The target is a TetR/AcrR family transcriptional regulator from Eubacteriales. The site is a largely helical surface where hydrophobic side chains lie among charged ones.

Target sequence: MIKKTFYNLPYEKRKRITDAIIKEFMERPNEKVSINRIIKTAEISRGSFYQYFDDKVDLIEIITKTMFDQSSSKAKEILKLSCGDLFAMYIKMFDYFGNYSSQKQTMKIMRNIVDSFKANDDLVSEYLKNRFNMALTNNEIYTMVDRQNLKFQDNDSVKCLIEILTQVLKNAIFDVFVAGSDREEVRFRLIKKIDIIKQGAVK

Starting nanobody: QVQLQESGGGLVQAGGSLRLSCAASGSISSFNLIGWYRQAPGKQRELVAVISARQTNYADSVKGRFTISRDNAKNTVYLQMDSLRPEDTAVYYCNAFKSDKKISEYWGQGTQVTVSS

Predicted complex (target, then binder):
Amino acid sequence: MIKKTFYNLPYEKRKRITDAIIKEFMERPNEKVSINRIIKTAEISRGSFYQYFDDKVDLIEIITKTMFDQSSSKAKEILKLSCGDLFAMYIKMFDYFGNYSSQKQTMKIMRNIVDSFKANDDLVSEYLKNRFNMALTNNEIYTMVDRQNLKFQDNDSVKCLIEILTQVLKNAIFDVFVAGSDREEVRFRLIKKIDIIKQGAVK
Amino acid sequence: QVQLQESGGGLVQAGGSLRLSCAASGSISSFNLIGWYRQAPGKQRELVAVISARQTNYADSVKGRFTISRDNAKNTVYLQMDSLRPEDTAVYYCNAFKSDKKISEYWGQGTQVTVSS
């Protein structure tokens, strides 16, 4: 668990520590990540490090929390700009993940972590899979969906549709960043899968 | 196959105005979303303004300064850009999105807008 002492730090010191963690996870596979290098880069003591963090899972949470919060915020923005068109939103979200340096950096870190876990049952790998699902399926997006052309109008059905589309998006993103599949081919297949889902969901 | 062609870009001083046009080779009334993206050098392409059958929406950075509109009879979408700033300098792209039964997406070639300080 990330401790309150970390969140109570001045912004510049908190940012310096976060940047040091990001740099280490970007440059090395998860099993090669060194707390000693993080401490040196962040210019903190080992004692201070353990005042902030318990273990490596806490460090991964720092990296991934920012990414997932940004993704949730971006999804809301894109859905609003798409006039509540949920299907357009998921295609535009795929393009958002594929085309920019800040998300590309985070996805490279996630690829390094996932590639490090071969036939693994690691809690870190399972945490990352579940956190991505939660970031996009959480909360208020269902209130912003234009339901006029949907076969169903109830919140639970819309939430289920969001869950299905989020899984399709998640798999497409990991196909590009983990499996190394061609982005345009994955995008084409994403649209085909969304078209199939629309036949079941749209009047 | 629908083709989109942008026009109306150019050089303008800060505080000035430009009107972009996106002419479609087919009916624009069949599209669910039509809009404008822009891409500044070294930056991501970003959605600027969108028009649907029922509403218009704008990115926060342009709200109050840009206005999207359409003329279905001319199959044309317009972006009126007022109070232009140097940070509005970008290539502007028209995008049309149809999501009725099959998803179709079309892009124009882009038009350059340069705002000098």
């Amino acid at each position: 668990m990330i401790k309150k002492t970390f969140y109570n730090l001045p912004y510049e010191k908190r940012k310096r520590i976060t940047d040091a963690i990001i740099k280490e996870f970007m440059e090395r596979p998860n099993e090669k990540v060194s707390i000693n290098r993080i401490i040196k880069t962040a210019e903190i003591s080992r004692g201070s490090f353990y005042q902030y963090f318990d273990d490596k899972v806490d460090l991964i949470e720092i990296i991934t929390k920012t990414m997932f919060d940004q993704s949730s915020s971006k999804a809301k923005e894109i859905l609003k700009l798409s006039c509540g068109d949920l299907f357009a939103m998921y295609i535009k979200m795929f393009d958002y993940f594929g085309n920019y340096s800040s998300q590309k950096q985070t996805m490279k870190i996630m690829r390094n972590i996932v590639d490090s876990f071969k036939a693994n049952d690691d809690l870190v790998s399972e945490y990352l899979k579940n956190r991505f699902n939660m970031a996009l399926t959480n909360n208020e997006i269902y209130t912003m969906v234009d339901r006029q052309n949907l076969k169903f109008q109830d919140n639970d059905s819309v939430k289920c549709l969001i869950e299905i589309l989020t899984q399709v998006l998640k798999n497409a993103i990991f196909d590009v960043f983990v499996a190394g599949s061609d982005r345009e081919e994955v995008r084409f297949r994403l649209i085909k899968k969304i078209d199939i889902i629309k036949q079941g969901a749209v009047k | 196959q629908v083709q989109l062609q942008e026009s109306g870009g150019g050089l303008v001083q800060a505080g000035g105005s430009l009107r972009l046009s996106c002419a479609a080779s087919g009916s624009i009334s069949s599209f669910n979303l039509i809009g404008w993206y822009r891409q500044a050098p070294g930056k991501q392409r970003e959605l600027v303004a969108v028009i649907s059958a029922r509403q218009t929406n704008y990115a926060d950075s342009v709200k109050g300064r840009f206005t999207i509109s359409r003329d279905n009879a001319k199959n044309t979408v317009y972006l009126q850009m007022d109070s232009l700033r140097p940070e509005d300098t970008a290539v502007y792209y028209c995008n049309a999105f149809k999501s009725d039964k099959k998803i179709s997406e079309y892009w124009g070639q882009g038009t350059q807008v340069t705002v000098s300080s």

All structures and binding effects here are computed, not measured. Numbering runs sequentially along each chain, without an antibody scheme, and mutations are always in the nanobody. The parent sequence means the best design so far.

## Trial 1: Positions 58 and 97

Tyr58 in CDR2 grazes target Leu81, and Phe97 in CDR3 packs against target Ala88 and Ile91. What follows from Tyr58 to Gln with Phe97 to Leu?

The pair is predicted to be advantageous and is carried forward. Leu97 keeps both contacts, Gln58 brushes target Lys74, and the pose shifts, letting Asn32 hydrogen-bond to target Asp85. Leucine may fit this hydrophobic patch better, though neither mutation is isolated.

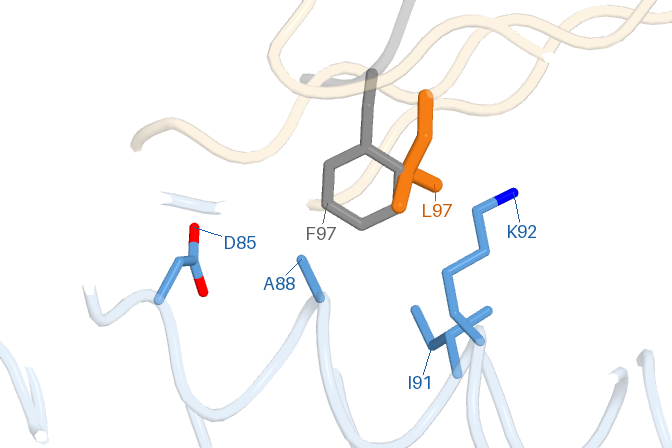
Phe97 to Leu near target Ala88 and Ile91, with the old side chain gray, the new one orange and target residues blue. Throughout, dashed lines are the polar contacts of just the one model drawn; a bond that most other predictions lack is treated as absent in the text.

## Trial 2: Positions 97 and 105

Leu97 rests on target Ala88 and Ile91, while Glu105 in CDR3 forms a salt bridge with target Arg187. How do Leu97 to Phe and Glu105 to Met fare?

They are predicted to be severely damaging, leaving no reliable pose. The starting design accommodated Phe97, so suspicion falls on uncharged methionine, which cannot form the salt bridge.

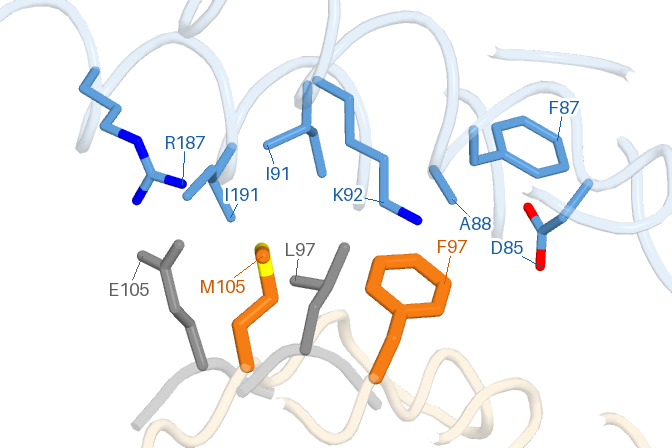
Leu97 to Phe and Glu105 to Met, with target Ala88, Ile91 and Arg187.

## Trial 3: Positions 97, 100 and 103

In CDR3, Leu97 contacts target Ala88 and Ile91, Asp100's backbone bonds to target Lys198, and Ile103 lies against target Ile91, Ile194, Asp195 and Lys198. What about Leu97 to Thr, Asp100 to Gly and Ile103 to Leu?

Together they are expected to reduce affinity. Gly100 keeps the backbone bond, but Thr97 only skims target Lys92, and Leu103 retains just Ile91 and Ile194. Thinner packing is the likely cost.

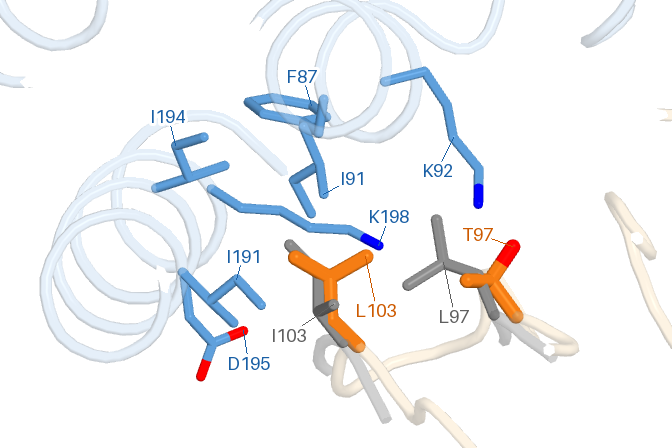
Ile103 to Leu and Leu97 to Thr, with target Ile91, Lys92 and Ile194.

## Trial 4: Position 52

Ser52 in CDR2 sits against target Leu81 and hydrogen-bonds to its backbone. What does Ser52 to Gly do?

It is predicted to destabilize the complex greatly, and no dependable pose emerges. Glycine lacks the hydroxyl and may also loosen the loop.

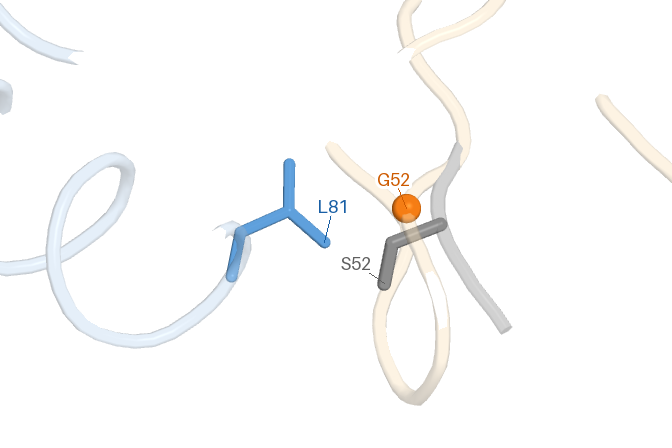
Ser52 to Gly, laid onto the parent's pose beside target Leu81.

## Trial 5: Positions 33, 57 and 97

Leu33 in CDR1 contacts target Leu81 and Lys92, Asn57 in CDR2 hydrogen-bonds to target Lys74 and Glu77, and Leu97 meets target Ala88 and Ile91. What comes of Leu33 to Arg, Asn57 to Ser and Leu97 to Phe?

The combination is computed to be highly unfavorable, with no trustworthy pose. Arginine might be repelled by Lys92 and serine might fall short of its partners, but these effects cannot be separated.

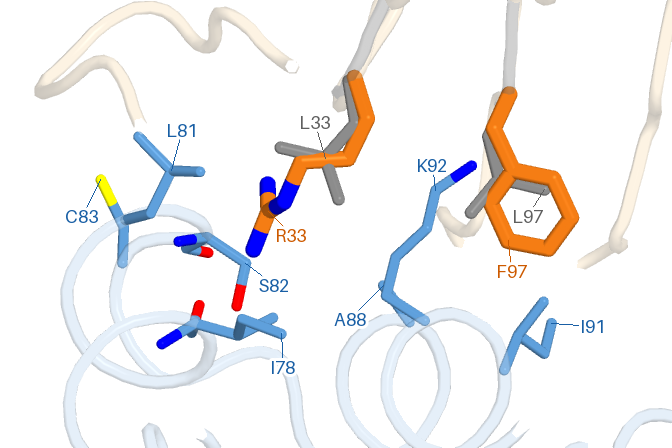
Leu33 to Arg and Leu97 to Phe, laid onto the parent's pose near target Leu81, Ala88, Ile91 and Lys92.

## Trial 6: Position 103

Ile103 packs against target Ile91, Ile194, Asp195 and Lys198, with a backbone bond to Asp195. How does Ile103 to Met compare?

This mutation is expected to reduce affinity. Methionine keeps the backbone bond and reaches target Phe87, but leaves both isoleucines, and Asn32 loses its bond to target Asp85. A branched side chain probably fills this space better.

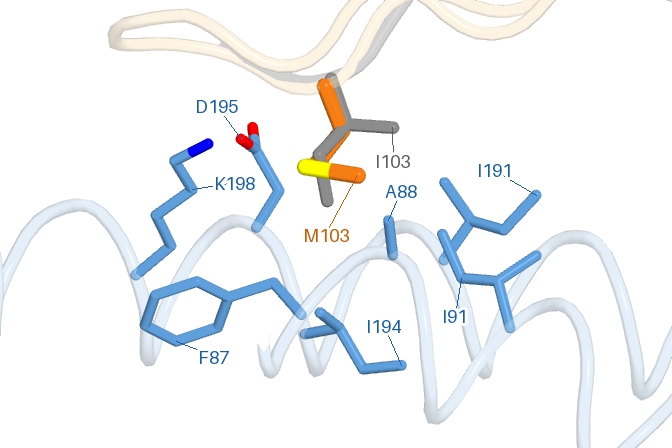
Ile103 to Met among target Phe87, Ile91, Ile194 and Asp195.

## Trial 7: Position 105

Glu105 pairs with target Arg187. What happens with Glu105 to Arg?

The reversal is predicted to be severely damaging, and the pose becomes uncertain. Attraction presumably turns into repulsion between two positive charges.

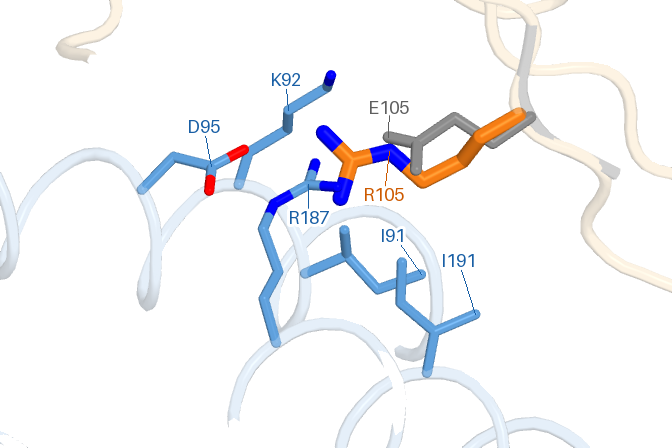
Glu105 to Arg, laid onto the parent's pose near target Arg187.

## Trial 8: Positions 52 and 97

Ser52 bonds to the backbone of target Leu81, and Leu97 covers target Ala88 and Ile91. What is the effect of Ser52 to Gly with Leu97 to Gly?

The pair is predicted to destabilize the complex greatly, giving no credible pose. Gly52 did that alone, so this says little about Gly97.

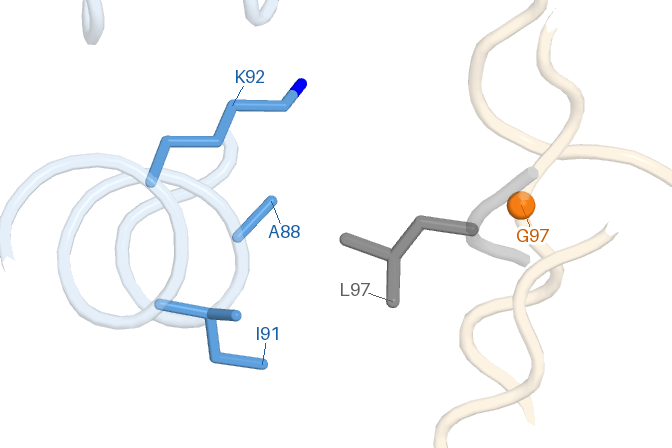
Leu97 to Gly, with target Ala88, Ile91 and Lys92.

## Trial 9: Positions 33 and 97

Leu33 lies against target Leu81 and Lys92, and Leu97 against target Ala88 and Ile91. Do Leu33 to Val and Leu97 to Met change much?

They are computed to be highly unfavorable. Met97 keeps both contacts, whereas Val33 trades its partners for target Ser82. Valine may be too short, although methionine could share the blame.

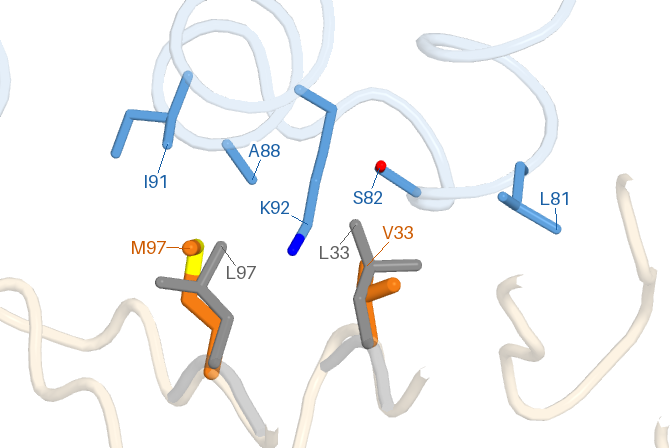
Leu33 to Val and Leu97 to Met, with target Leu81, Ser82, Ala88 and Ile91.

## Trial 10: Position 32

Asn32 in CDR1 hydrogen-bonds to target Asp85. What does Asn32 to Arg bring?

It is expected to enhance affinity and joins the parent sequence. Arg32 forms a salt bridge with Asp85 and packs against it and target Ser82. The opposite charge and longer reach probably both help.

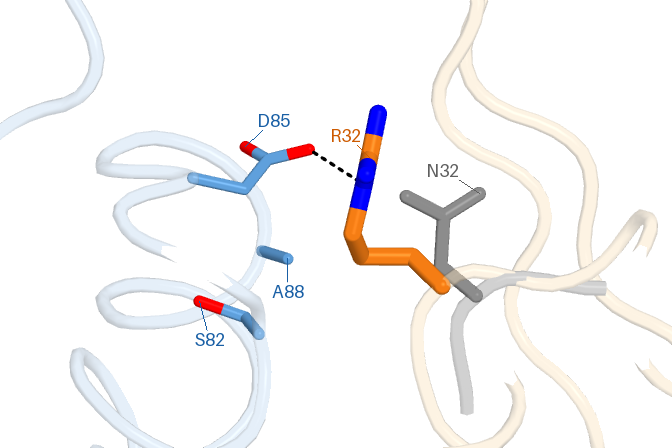
Asn32 to Arg beside target Ser82 and Asp85.

## Trial 11: Position 97

Leu97 contacts target Ala88 and Ile91, close to target Lys92. How does Leu97 to Asp fare?

It is predicted to be severely damaging. Asp97 gains a salt bridge with Lys92, but the pose shifts and Leu33 leaves target Leu81 and Lys92. The new ion pair apparently cannot repay the lost hydrophobic packing.

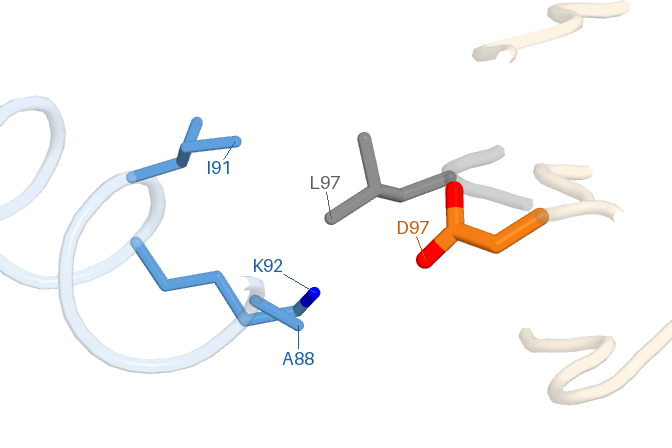
Leu97 to Asp near target Ala88, Ile91 and Lys92.

## Trial 12: Positions 55, 103 and 105

Gln55 in CDR2 rests on target Cys83, Ile103 on target Ile91, Ile194, Asp195 and Lys198, and Glu105 pairs with target Arg187. What about Gln55 to Gly, Ile103 to Val and Glu105 to Asp?

These shorter residues are expected to reduce affinity sharply. Asp105 preserves the salt bridge, but Gly55 leaves Cys83, and Val103 packs only against target Ile191 and Asp195. Lost packing is a plausible cause.

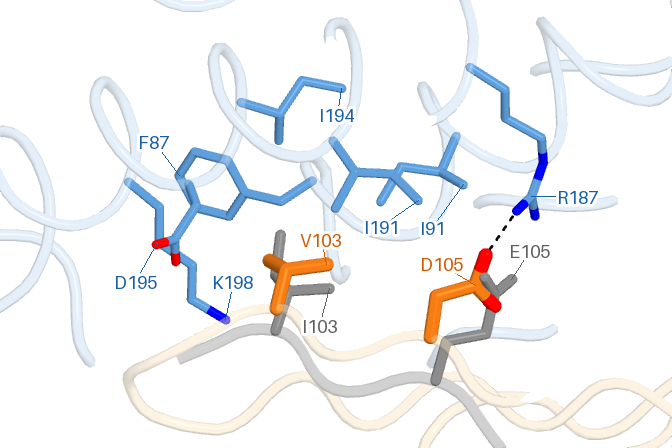
Ile103 to Val and Glu105 to Asp, with target Arg187, Ile191 and Asp195.

## Trial 13: Positions 51, 55 and 99

Ile51 in CDR2 grazes target Leu81, Gln55 contacts target Cys83, and Ser99 in CDR3 hydrogen-bonds to target Asp85 and Lys198. What results from Ile51 to Thr, Gln55 to Leu and Ser99 to Gly?

The set is predicted to be tolerated, ranking about level, and is not kept. Thr51 still grazes Leu81, Leu55 has no lasting contact, and Gly99 loses both bonds. A new backbone bond from Lys101 to target Gln199 may compensate.

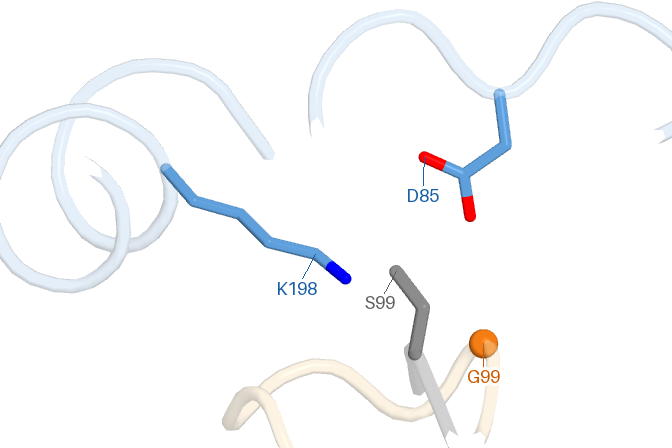
Ser99 to Gly near target Asp85 and Lys198.

## Trial 14: Positions 50, 59 and 99

In CDR2, Val50 skims target Leu81 and Lys92, and Ala59 has no lasting contact; Ser99 bonds to target Asp85 and Lys198. What do Val50 to Ile, Ala59 to Glu and Ser99 to Thr do?

They are predicted to stabilize the complex and are carried forward. Ile50 packs against target Ile78, Leu81 and Lys92, Thr99 bonds to both of serine's partners, and Glu59 stays clear. Ile103 also reaches target Ile191. Fuller packing may explain the gain, though no single mutation can be credited.

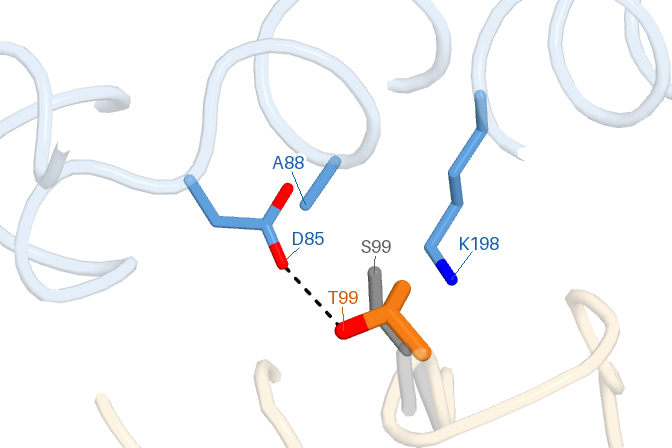
Ser99 to Thr near target Asp85 and Lys198.

## Trial 15: Positions 32, 52 and 103

Arg32 pairs with target Asp85, Ser52 bonds to target Leu81, and Ile103 nestles among target Ile91, Ile191 and Ile194. How do Arg32 to Asn, Ser52 to Arg and Ile103 to Arg fare?

The trio is computed to be unfavorable. Arg52 bonds to the backbone of target Lys80 and Leu81, but Asn32 gives up the salt bridge and Arg103 merely brushes target Asp195. Those losses probably outweigh the gain.

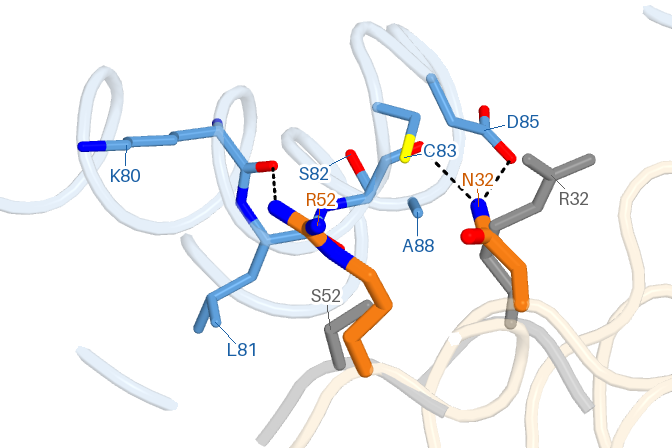
Arg32 to Asn and Ser52 to Arg, with target Lys80, Leu81, Ser82 and Asp85.

## What the target wants

The best design comes from trial 14 and is predicted to be far more favorable than the start, with a confidently modelled interface. It carries Arg32, Ile50, Gln58, Glu59, Leu97 and Thr99.

Final nanobody: QVQLQESGGGLVQAGGSLRLSCAASGSISSFRLIGWYRQAPGKQRELVAIISARQTNQEDSVKGRFTISRDNAKNTVYLQMDSLRPEDTAVYYCNALKTDKKISEYWGQGTQVTVSS

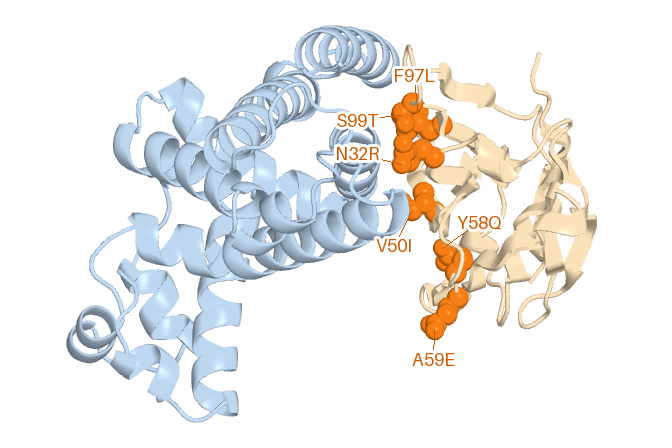
The final complex, with the target pale blue, the nanobody pale orange and side chains that differ from the start as orange spheres.

The predictions favor branched hydrophobic side chains on the nanobody: Leu97 against target Ala88 and Ile91, Ile103 among target Ile91, Ile191 and Ile194, and, on less direct evidence, Leu33 and Ile50 against target Leu81 and Lys92. Around these they favor complementary polar groups, with Arg32 facing target Asp85, Glu105 facing target Arg187, and Ser52 bonding to the backbone of target Leu81. Position 99 appears more forgiving.

They disfavor glycine at 52, a negative charge at 97, a positive charge at 105 and methionine at 103. Even a new salt bridge appears to be a poor trade when it costs hydrophobic packing.